# Nanobody design against YycF

The target was the transcriptional regulatory protein YycF from Paracoccus.

Target sequence: MLDILMIEDEPNIAEAVRFILSREGWQVALHGDGLGGIEAIRGAKPRLVILDVMLPHRSGTEILAELRGDHDPSLAATPVLMLTARGQAGLEMPQADAVLAKPFANNDLRAMVRRMLV

Starting nanobody, numbered sequentially: QVQLQESGGGLEQPGGSLRLSCATSGVISELLSVGWYRQAPGKQRELVATFLGGGKPKYADFVEGRFTISRDNAKNTVYLQMNGLRPEDTAVYYCHAQEELRPPTIYINYWGQGTQVTVSS

Predicted complex (target, then binder):
Amino acid sequence: MLDILMIEDEPNIAEAVRFILSREGWQVALHGDGLGGIEAIRGAKPRLVILDVMLPHRSGTEILAELRGDHDPSLAATPVLMLTARGQAGLEMPQADAVLAKPFANNDLRAMVRRMLV
Amino acid sequence: QVQLQESGGGLEQPGGSLRLSCATSGVISELLSVGWYRQAPGKQRELVATFLGGGKPKYADFVEGRFTISRDNAKNTVYLQMNGLRPEDTAVYYCHAQEELRPPTIYINYWGQGTQVTVSS
């Protein structure tokens, strides 16, 4: 069973996050584009999605909206941690379970993921 | 950590009224936002009304002055007074709160289980 699917188009960020989280014993998969994001979530059925807002082709907020509108209630309820740039983004993403603003500390990332996978 | 419990939903006639309540386990004045969303069958969840910080409430355009959000900080309870109900108001109404856990970096969204509002045609 996959613990975490991360949707992030910057490969250095995605690999760094996978490294940090995998050391906690979690299984982490990566999807590197906004295109195909909802299909990746449907296929992997992860316990948690880490979703960057700023993605090419299809934004994280669009993917989140598609997820929450999914006909499968358990999939639609998948915990989502949104990654966003500094600013008002937290107030604009109520359908995410949590929001983590960039730049973030490794300890904040680990703590949030641990909280959300309980 | 914040738990939200809605009550007050039910069946009403067009033009009728309902008052929804949301009891919170958190201190309302310490939340970044607290308010109401709704979700009709087959539709996306949408904002109805919310308090942002300690400021004035914000309402969705479709409210058209028919609904009023209020709060009682001493009881940690938020209310939605719904007047002039229409069949298109039929939805599950959710209490929502946002906590700023570690400013400016970490924000948590909390949802209640929802309360059904049905307006007959």

All structures were modeled, and the binding outcomes are predictions from those models rather than measurements.

## 1. T105->Q/N109->F

In CDR3, T105 lay against target L100 and F104 and paired with A101, backbone to backbone. Binder N109 hydrogen-bonded to the target backbone at M93 and A96, touched P94 and paired with D97. The change was predicted to be strongly deleterious. No reliable complex emerged, perhaps because phenylalanine lacks asparagine's hydrogen-bonding amide.

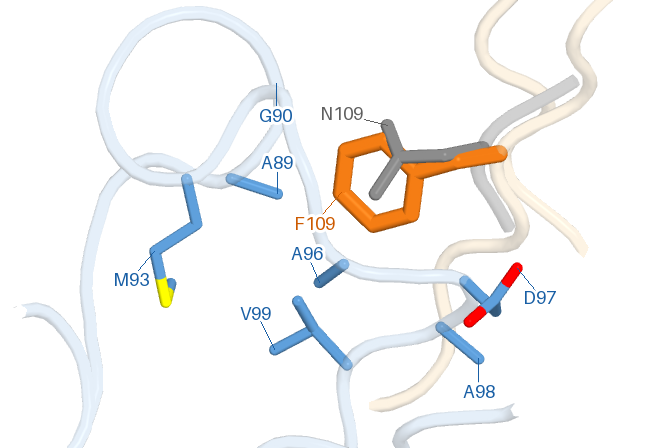
N109->F near target M93, A96 and D97, with the old side chain gray, the new one orange and the target blue. Here and below, any dashes link polar atoms that lie close in one sampled model; the discussion ignores those that don't recur across predictions.

## 2. Q98->N/P104->G/T105->K/Y107->F

Elsewhere in CDR3, Q98 hydrogen-bonded to target G90, P104 grazed R86 and A101, and Y107 covered G90 and V99 while pairing with V99's backbone. T105 lay as before. Predicted affinity was much higher, and this became the parent. N98 kept the G90 bond and touched target L91, K105 traded threonine's packing for a bond to the P103 backbone, and strand pairing survived. The new contacts may have helped, though no mutation was tested alone.

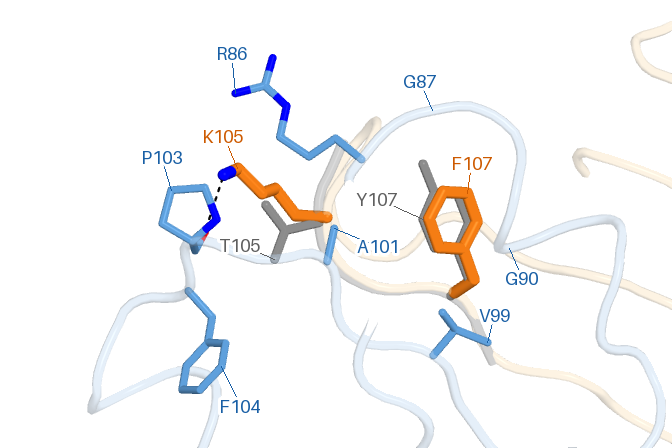
T105->K/Y107->F with target G90, V99, A101 and P103.

## 3. G53->P/R102->K

G53 in CDR2 had no lasting target contact, while R102 in CDR3 formed a salt bridge with target D108. The pair was predicted to be beneficial and was carried forward. K102 preserved the bridge, and P53 reached target L91. Proline may have added nonpolar contact and stiffened its loop.

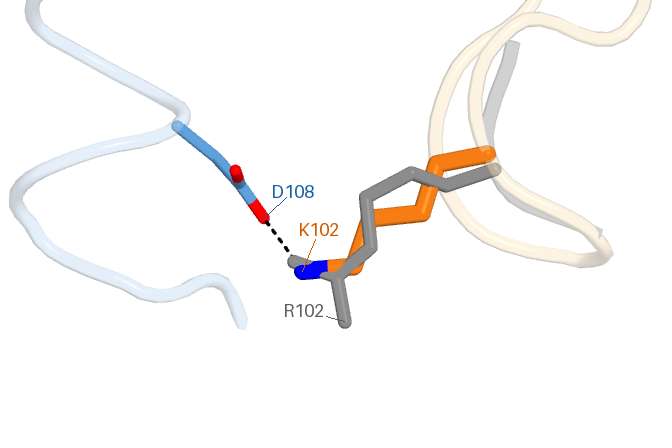
R102->K beside target D108.

## 4. L32->A/I108->V

L32 in CDR1 rested on target L91, and I108 in CDR3 on target M112 and R115. The variant was a better predicted binder and became the parent. A32 only brushed L91 and V108 retained just R115, but binder F107 now met L91. Smaller side chains may have let the ring settle closer.

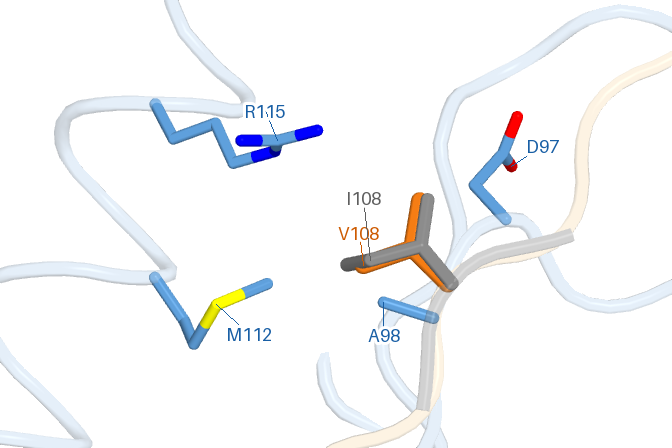
I108->V near target M112 and R115.

## 5. N98->T/N109->A

Binder N98 bonded to target G90 and touched L91, while N109 gripped the target's M93–D97 loop. Predicted affinity was far lower. T98 lost the G90 bond, A109 held only D97, and framework W111 lost its bond to target P94. Removing both amides probably loosened the hold on exposed target backbone.

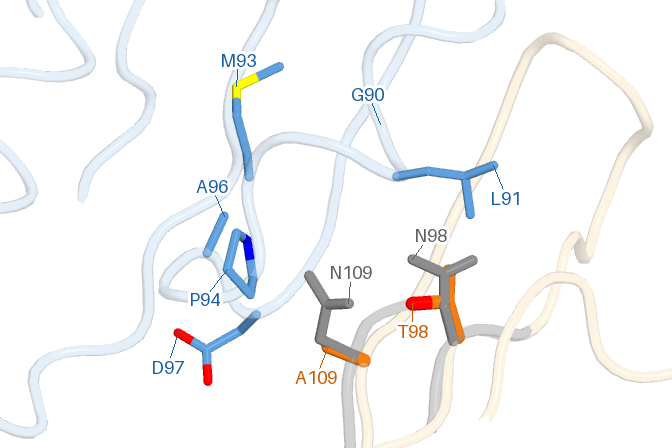
N98->T/N109->A with target G90, M93, P94 and A96.

## 6. N98->D/N109->S

The same asparagines, bonded to target G90, M93 and A96, received other polar replacements. These were predicted to be very harmful. D98 made no stable contact, S109 kept only the D97 pairing, and target P94 lost binder H96's packing and W111's bond. Aspartate's side chain cannot donate a hydrogen bond to a carbonyl, and serine was probably too short.

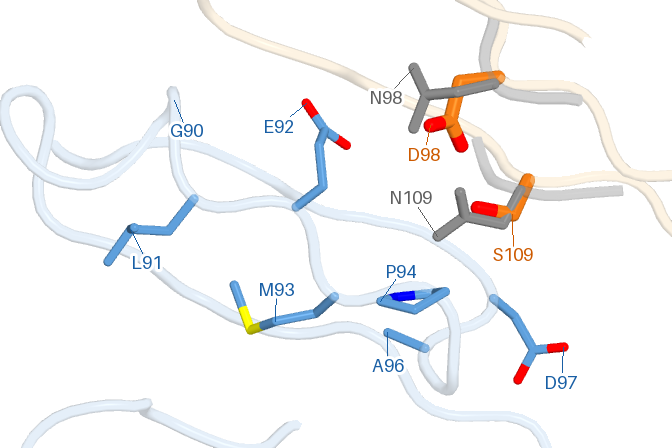
N98->D/N109->S with target G90, M93, P94 and A96.

## 7. L101->M/N109->W

L101 in CDR3 skimmed target M112 and R115, and N109 held the target loop. This was a much poorer predicted binder. W109 bonded to target G90 and M93 and packed broadly, but binder N98 lost its G90 bond and W111 left P94. The bulky indole apparently disturbed its neighbors.

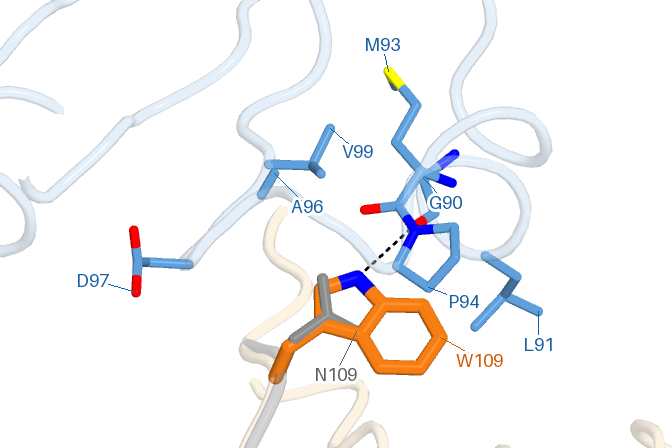
N109->W among target G90, L91, M93 and P94.

## 8. F107->I/V108->H

Binder F107 covered target G87, G90, L91 and V99, and V108 leaned on R115. The mutations were predicted to be highly deleterious. The model gave no dependable placement; isoleucine may have been a poor substitute for a flat ring over the glycines.

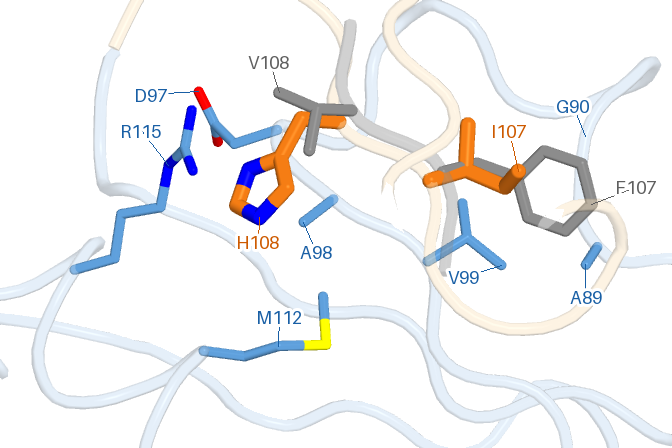
F107->I/V108->H near target G90, V99 and R115.

## 9. I106->V/N109->S

Binder I106 sat against target L100, D108 and M112, while N109 bonded to M93 and A96. Predicted affinity dropped sharply. V106 no longer reached M112, S109 bonded to P94 instead, and binder N98 lost target G90. Both replacements were plausibly too short to preserve the fit.

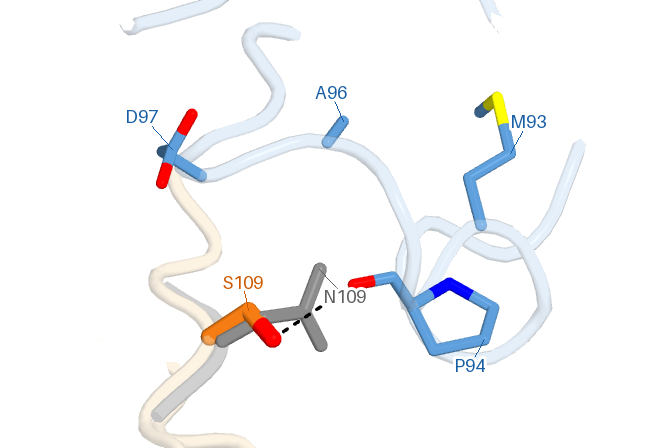
N109->S beside target M93, P94, A96 and D97.

## 10. F107->Y/N109->L

The binder's F107 ring spanned target G87 to V99, near N109's loop bonds. The variant was predicted to bind far more weakly. Y107 shifted to A89 and V99, L109 packed on the loop without side-chain hydrogen bonds, and binder N98 detached. Leucine's similar size apparently could not replace the amide's chemistry.

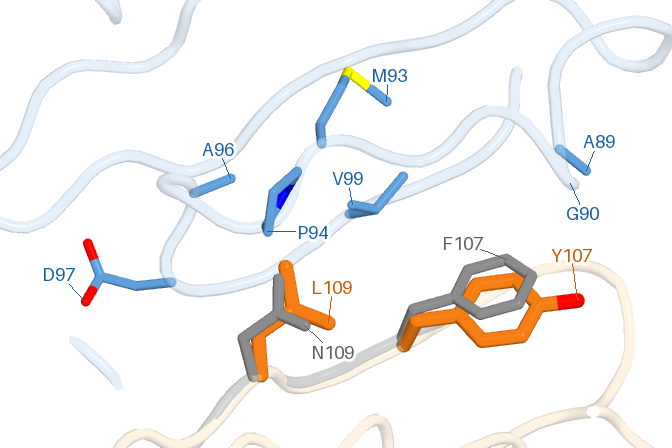
F107->Y/N109->L with target A89, P94, A96 and V99.

## 11. H96->F/N98->W/L101->W/V108->E

Binder H96 touched target P94, N98 held G90 and L91, and L101 and V108 lay near R115. Together the mutations were predicted to be severely harmful. No trustworthy complex formed, leaving crowding by the added rings as one possible cause.

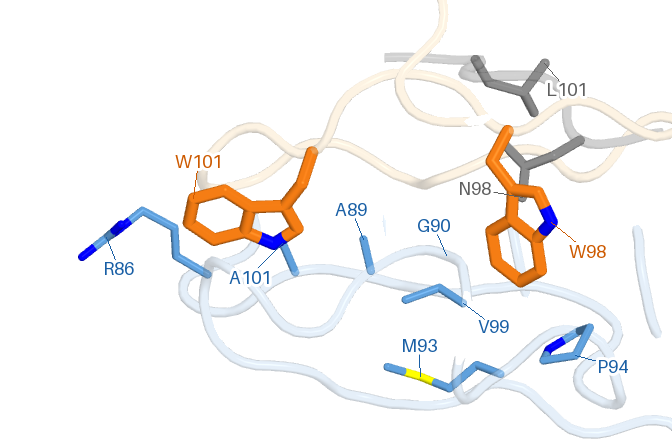
N98->W/L101->W near target G90, P94 and V99.

## 12. I28->F/P53->S/K105->T/F107->Y

I28 in CDR1 stood clear of the target, P53 and F107 shared target L91, and K105 bonded to P103. Predicted affinity was lower. F28 and S53 made no lasting contact, T105 lost P103, and Y107 gave up G87 and L91. Strand pairing remained, which may have limited the damage.

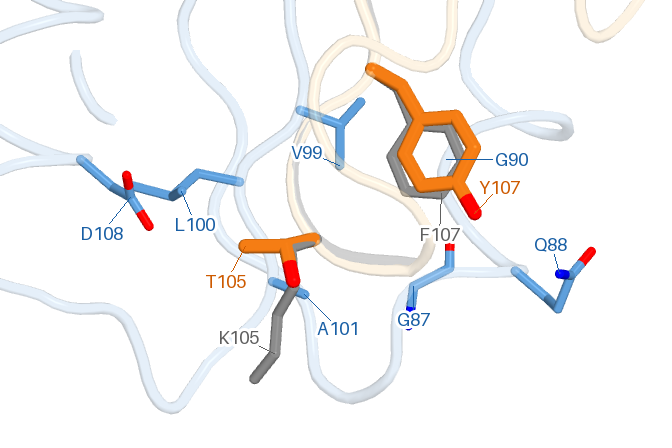
K105->T/F107->Y with target G87, G90, V99 and A101.

## 13. N98->S/K105->R/V108->D/N109->T

Binder N98, K105 and N109 all hydrogen-bonded to target backbone, while V108 touched R115. The result was a far poorer predicted binder. Its placement was uncertain, so the cause was unclear, although both amides were again missing.

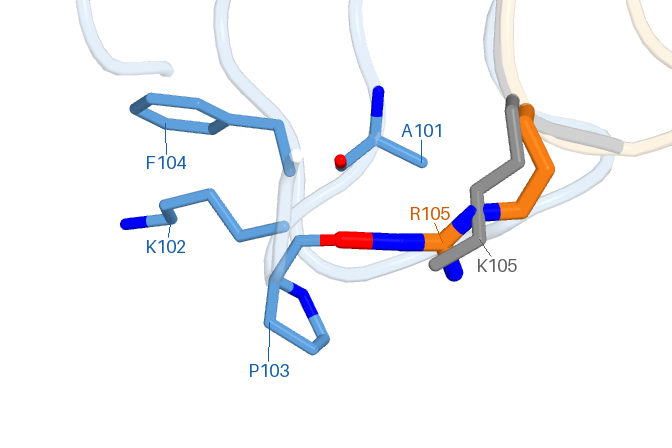
K105->R near target A101, P103 and F104.

## 14. F107->I/N109->R

Binder F107 covered target G87, G90, L91 and V99, and N109 held the adjoining loop. This pair was predicted to be strongly deleterious. R109 bonded to G90, M93, P94 and A96, but binder H96, N98 and W111 each lost a contact, and I107 touched neither G87 nor L91. Arginine's extra bonds seemingly came at its neighbors' expense.

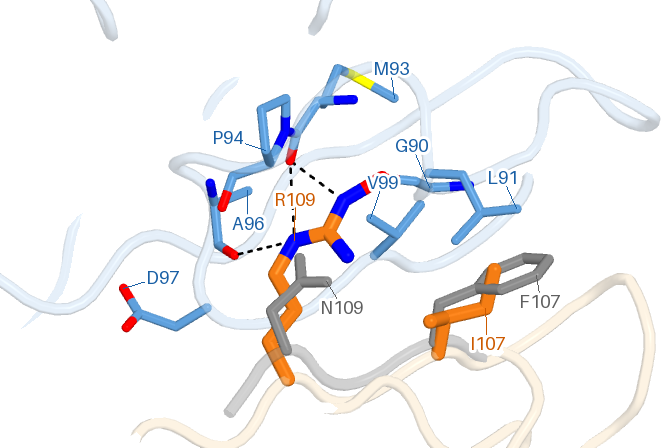
F107->I/N109->R with target G90, M93, P94 and A96.

## 15. K105->R/I106->E/F107->S/N109->E

Binder K105, F107 and N109 paired with target A101, V99 and D97, while I106 touched L100, D108 and M112. Predicted affinity was much lower. The nanobody moved to another position, where none of the new residues made stable contact. Lost hydrophobic packing and acids introduced near target D97 and D108 were likely contributors.

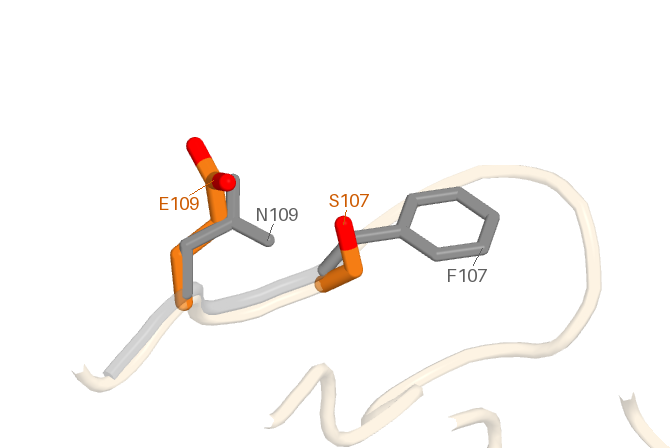
F107->S/N109->E, with the old binder laid onto the new pose and no target residue close enough to draw.

## 16. N98->V/K102->D/I106->N/N109->Y

Binder N98 and N109 bonded to target backbone, K102 bridged to D108, and I106 packed beside it. The set was predicted to be very harmful. No credible complex was found; among several possible causes, binder D102 could have repelled target D108.

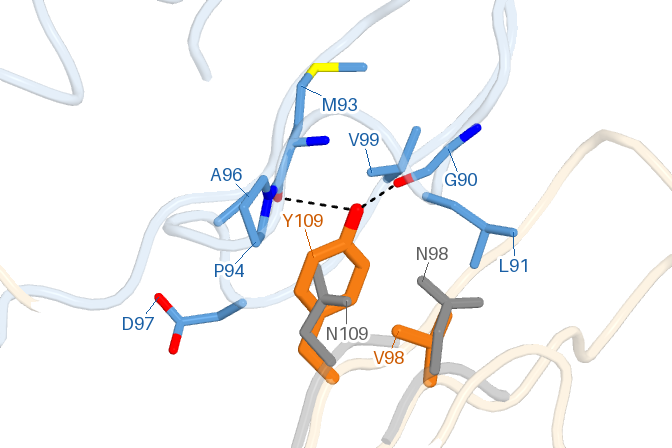
N98->V/N109->Y near target G90, M93 and A96.

## 17. L101->S/I106->F/F107->L/N109->Q

Binder L101 grazed target M112 and R115, I106 and F107 flanked the target strand, and N109 held the loop. The variant was a much weaker predicted binder. Without a reliable complex, the altered hydrophobic shapes and the longer amide could not be judged separately.

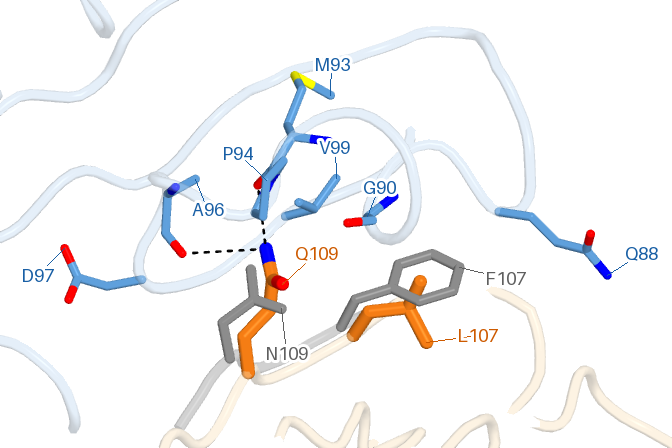
F107->L/N109->Q near target G90, M93, A96 and V99.

## 18. G104->F/N109->D

Binder G104 lightly touched target G87 and A101, while N109 bonded to M93 and A96. Predicted affinity fell steeply. The binding position was unresolved. Aspartate would remove a hydrogen-bond donor and add charge near target D97, and phenylalanine might have strained CDR3.

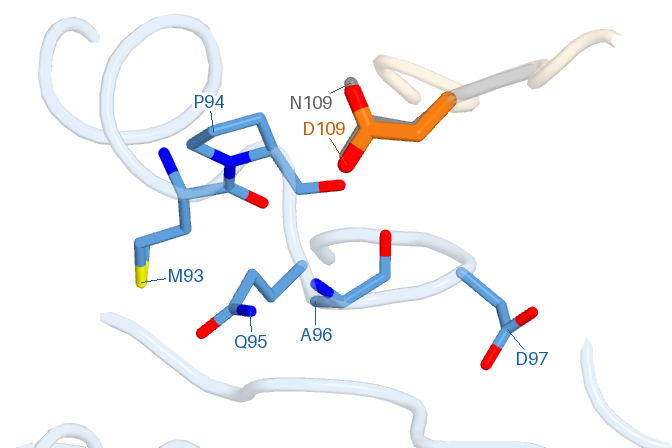
N109->D near target M93, A96 and D97, with the variant laid onto the parent's pose.

## 19. L101->W/N109->W

Binder L101 lay at the edge of target M112 and R115, and N109 against the M93–D97 loop. The two tryptophans were predicted to be highly deleterious. No convincing complex resulted, possibly because of added bulk and the lost amide.

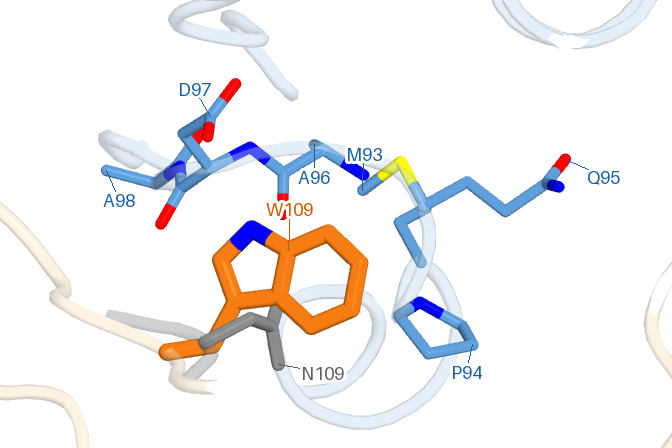
N109->W near target M93, P94 and A96, with the variant laid onto the parent's pose.

## The final design and what YycF favors

The best design came from step 4 and carried L32->A/G53->P/Q98->N/R102->K/P104->G/T105->K/Y107->F/I108->V. Its predicted affinity was far above that of the starting nanobody, with a confidently modeled interface.

Final sequence: QVQLQESGGGLEQPGGSLRLSCATSGVISELASVGWYRQAPGKQRELVATFLPGGKPKYADFVEGRFTISRDNAKNTVYLQMNGLRPEDTAVYYCHANEELKPGKIFVNYWGQGTQVTVSS

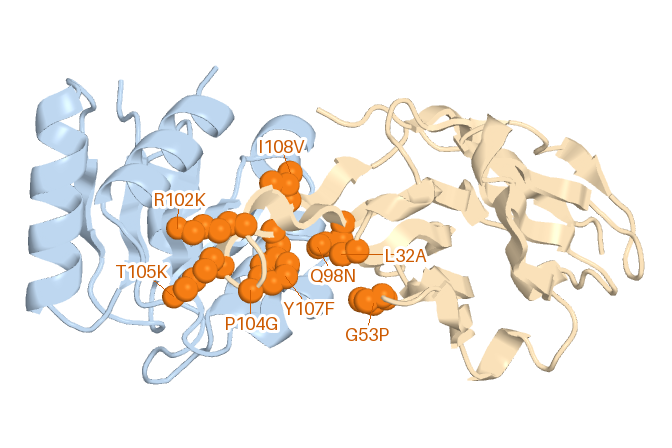
The final complex, with the target pale blue, the binder pale orange and side chains changed from the start as orange spheres.

The predictions favored a CDR3 running alongside the target strand, with binder positions 105, 107 and 109 pairing with target A101, V99 and D97. Asparagine at 109 suited the exposed backbone of M93 and A96. Every variant replacing it fared far worse, though each also carried another mutation.

Around that strand, the favored binder had N98 bonding to target G90, F107 lying flat over the glycines, and P53 touching L91. I106 filled the space by target L100 and M112, while K102 met D108 and K105 reached P103. Binder Y37, H96 and W111 surrounded target P94, and V108 and Y110 met R115.

The predictions argued against shortening or enlarging the asparagines, removing the ring at binder 107, and placing acids near target D97 or D108. Extra contacts from one large side chain did not pay when its neighbors lost theirs.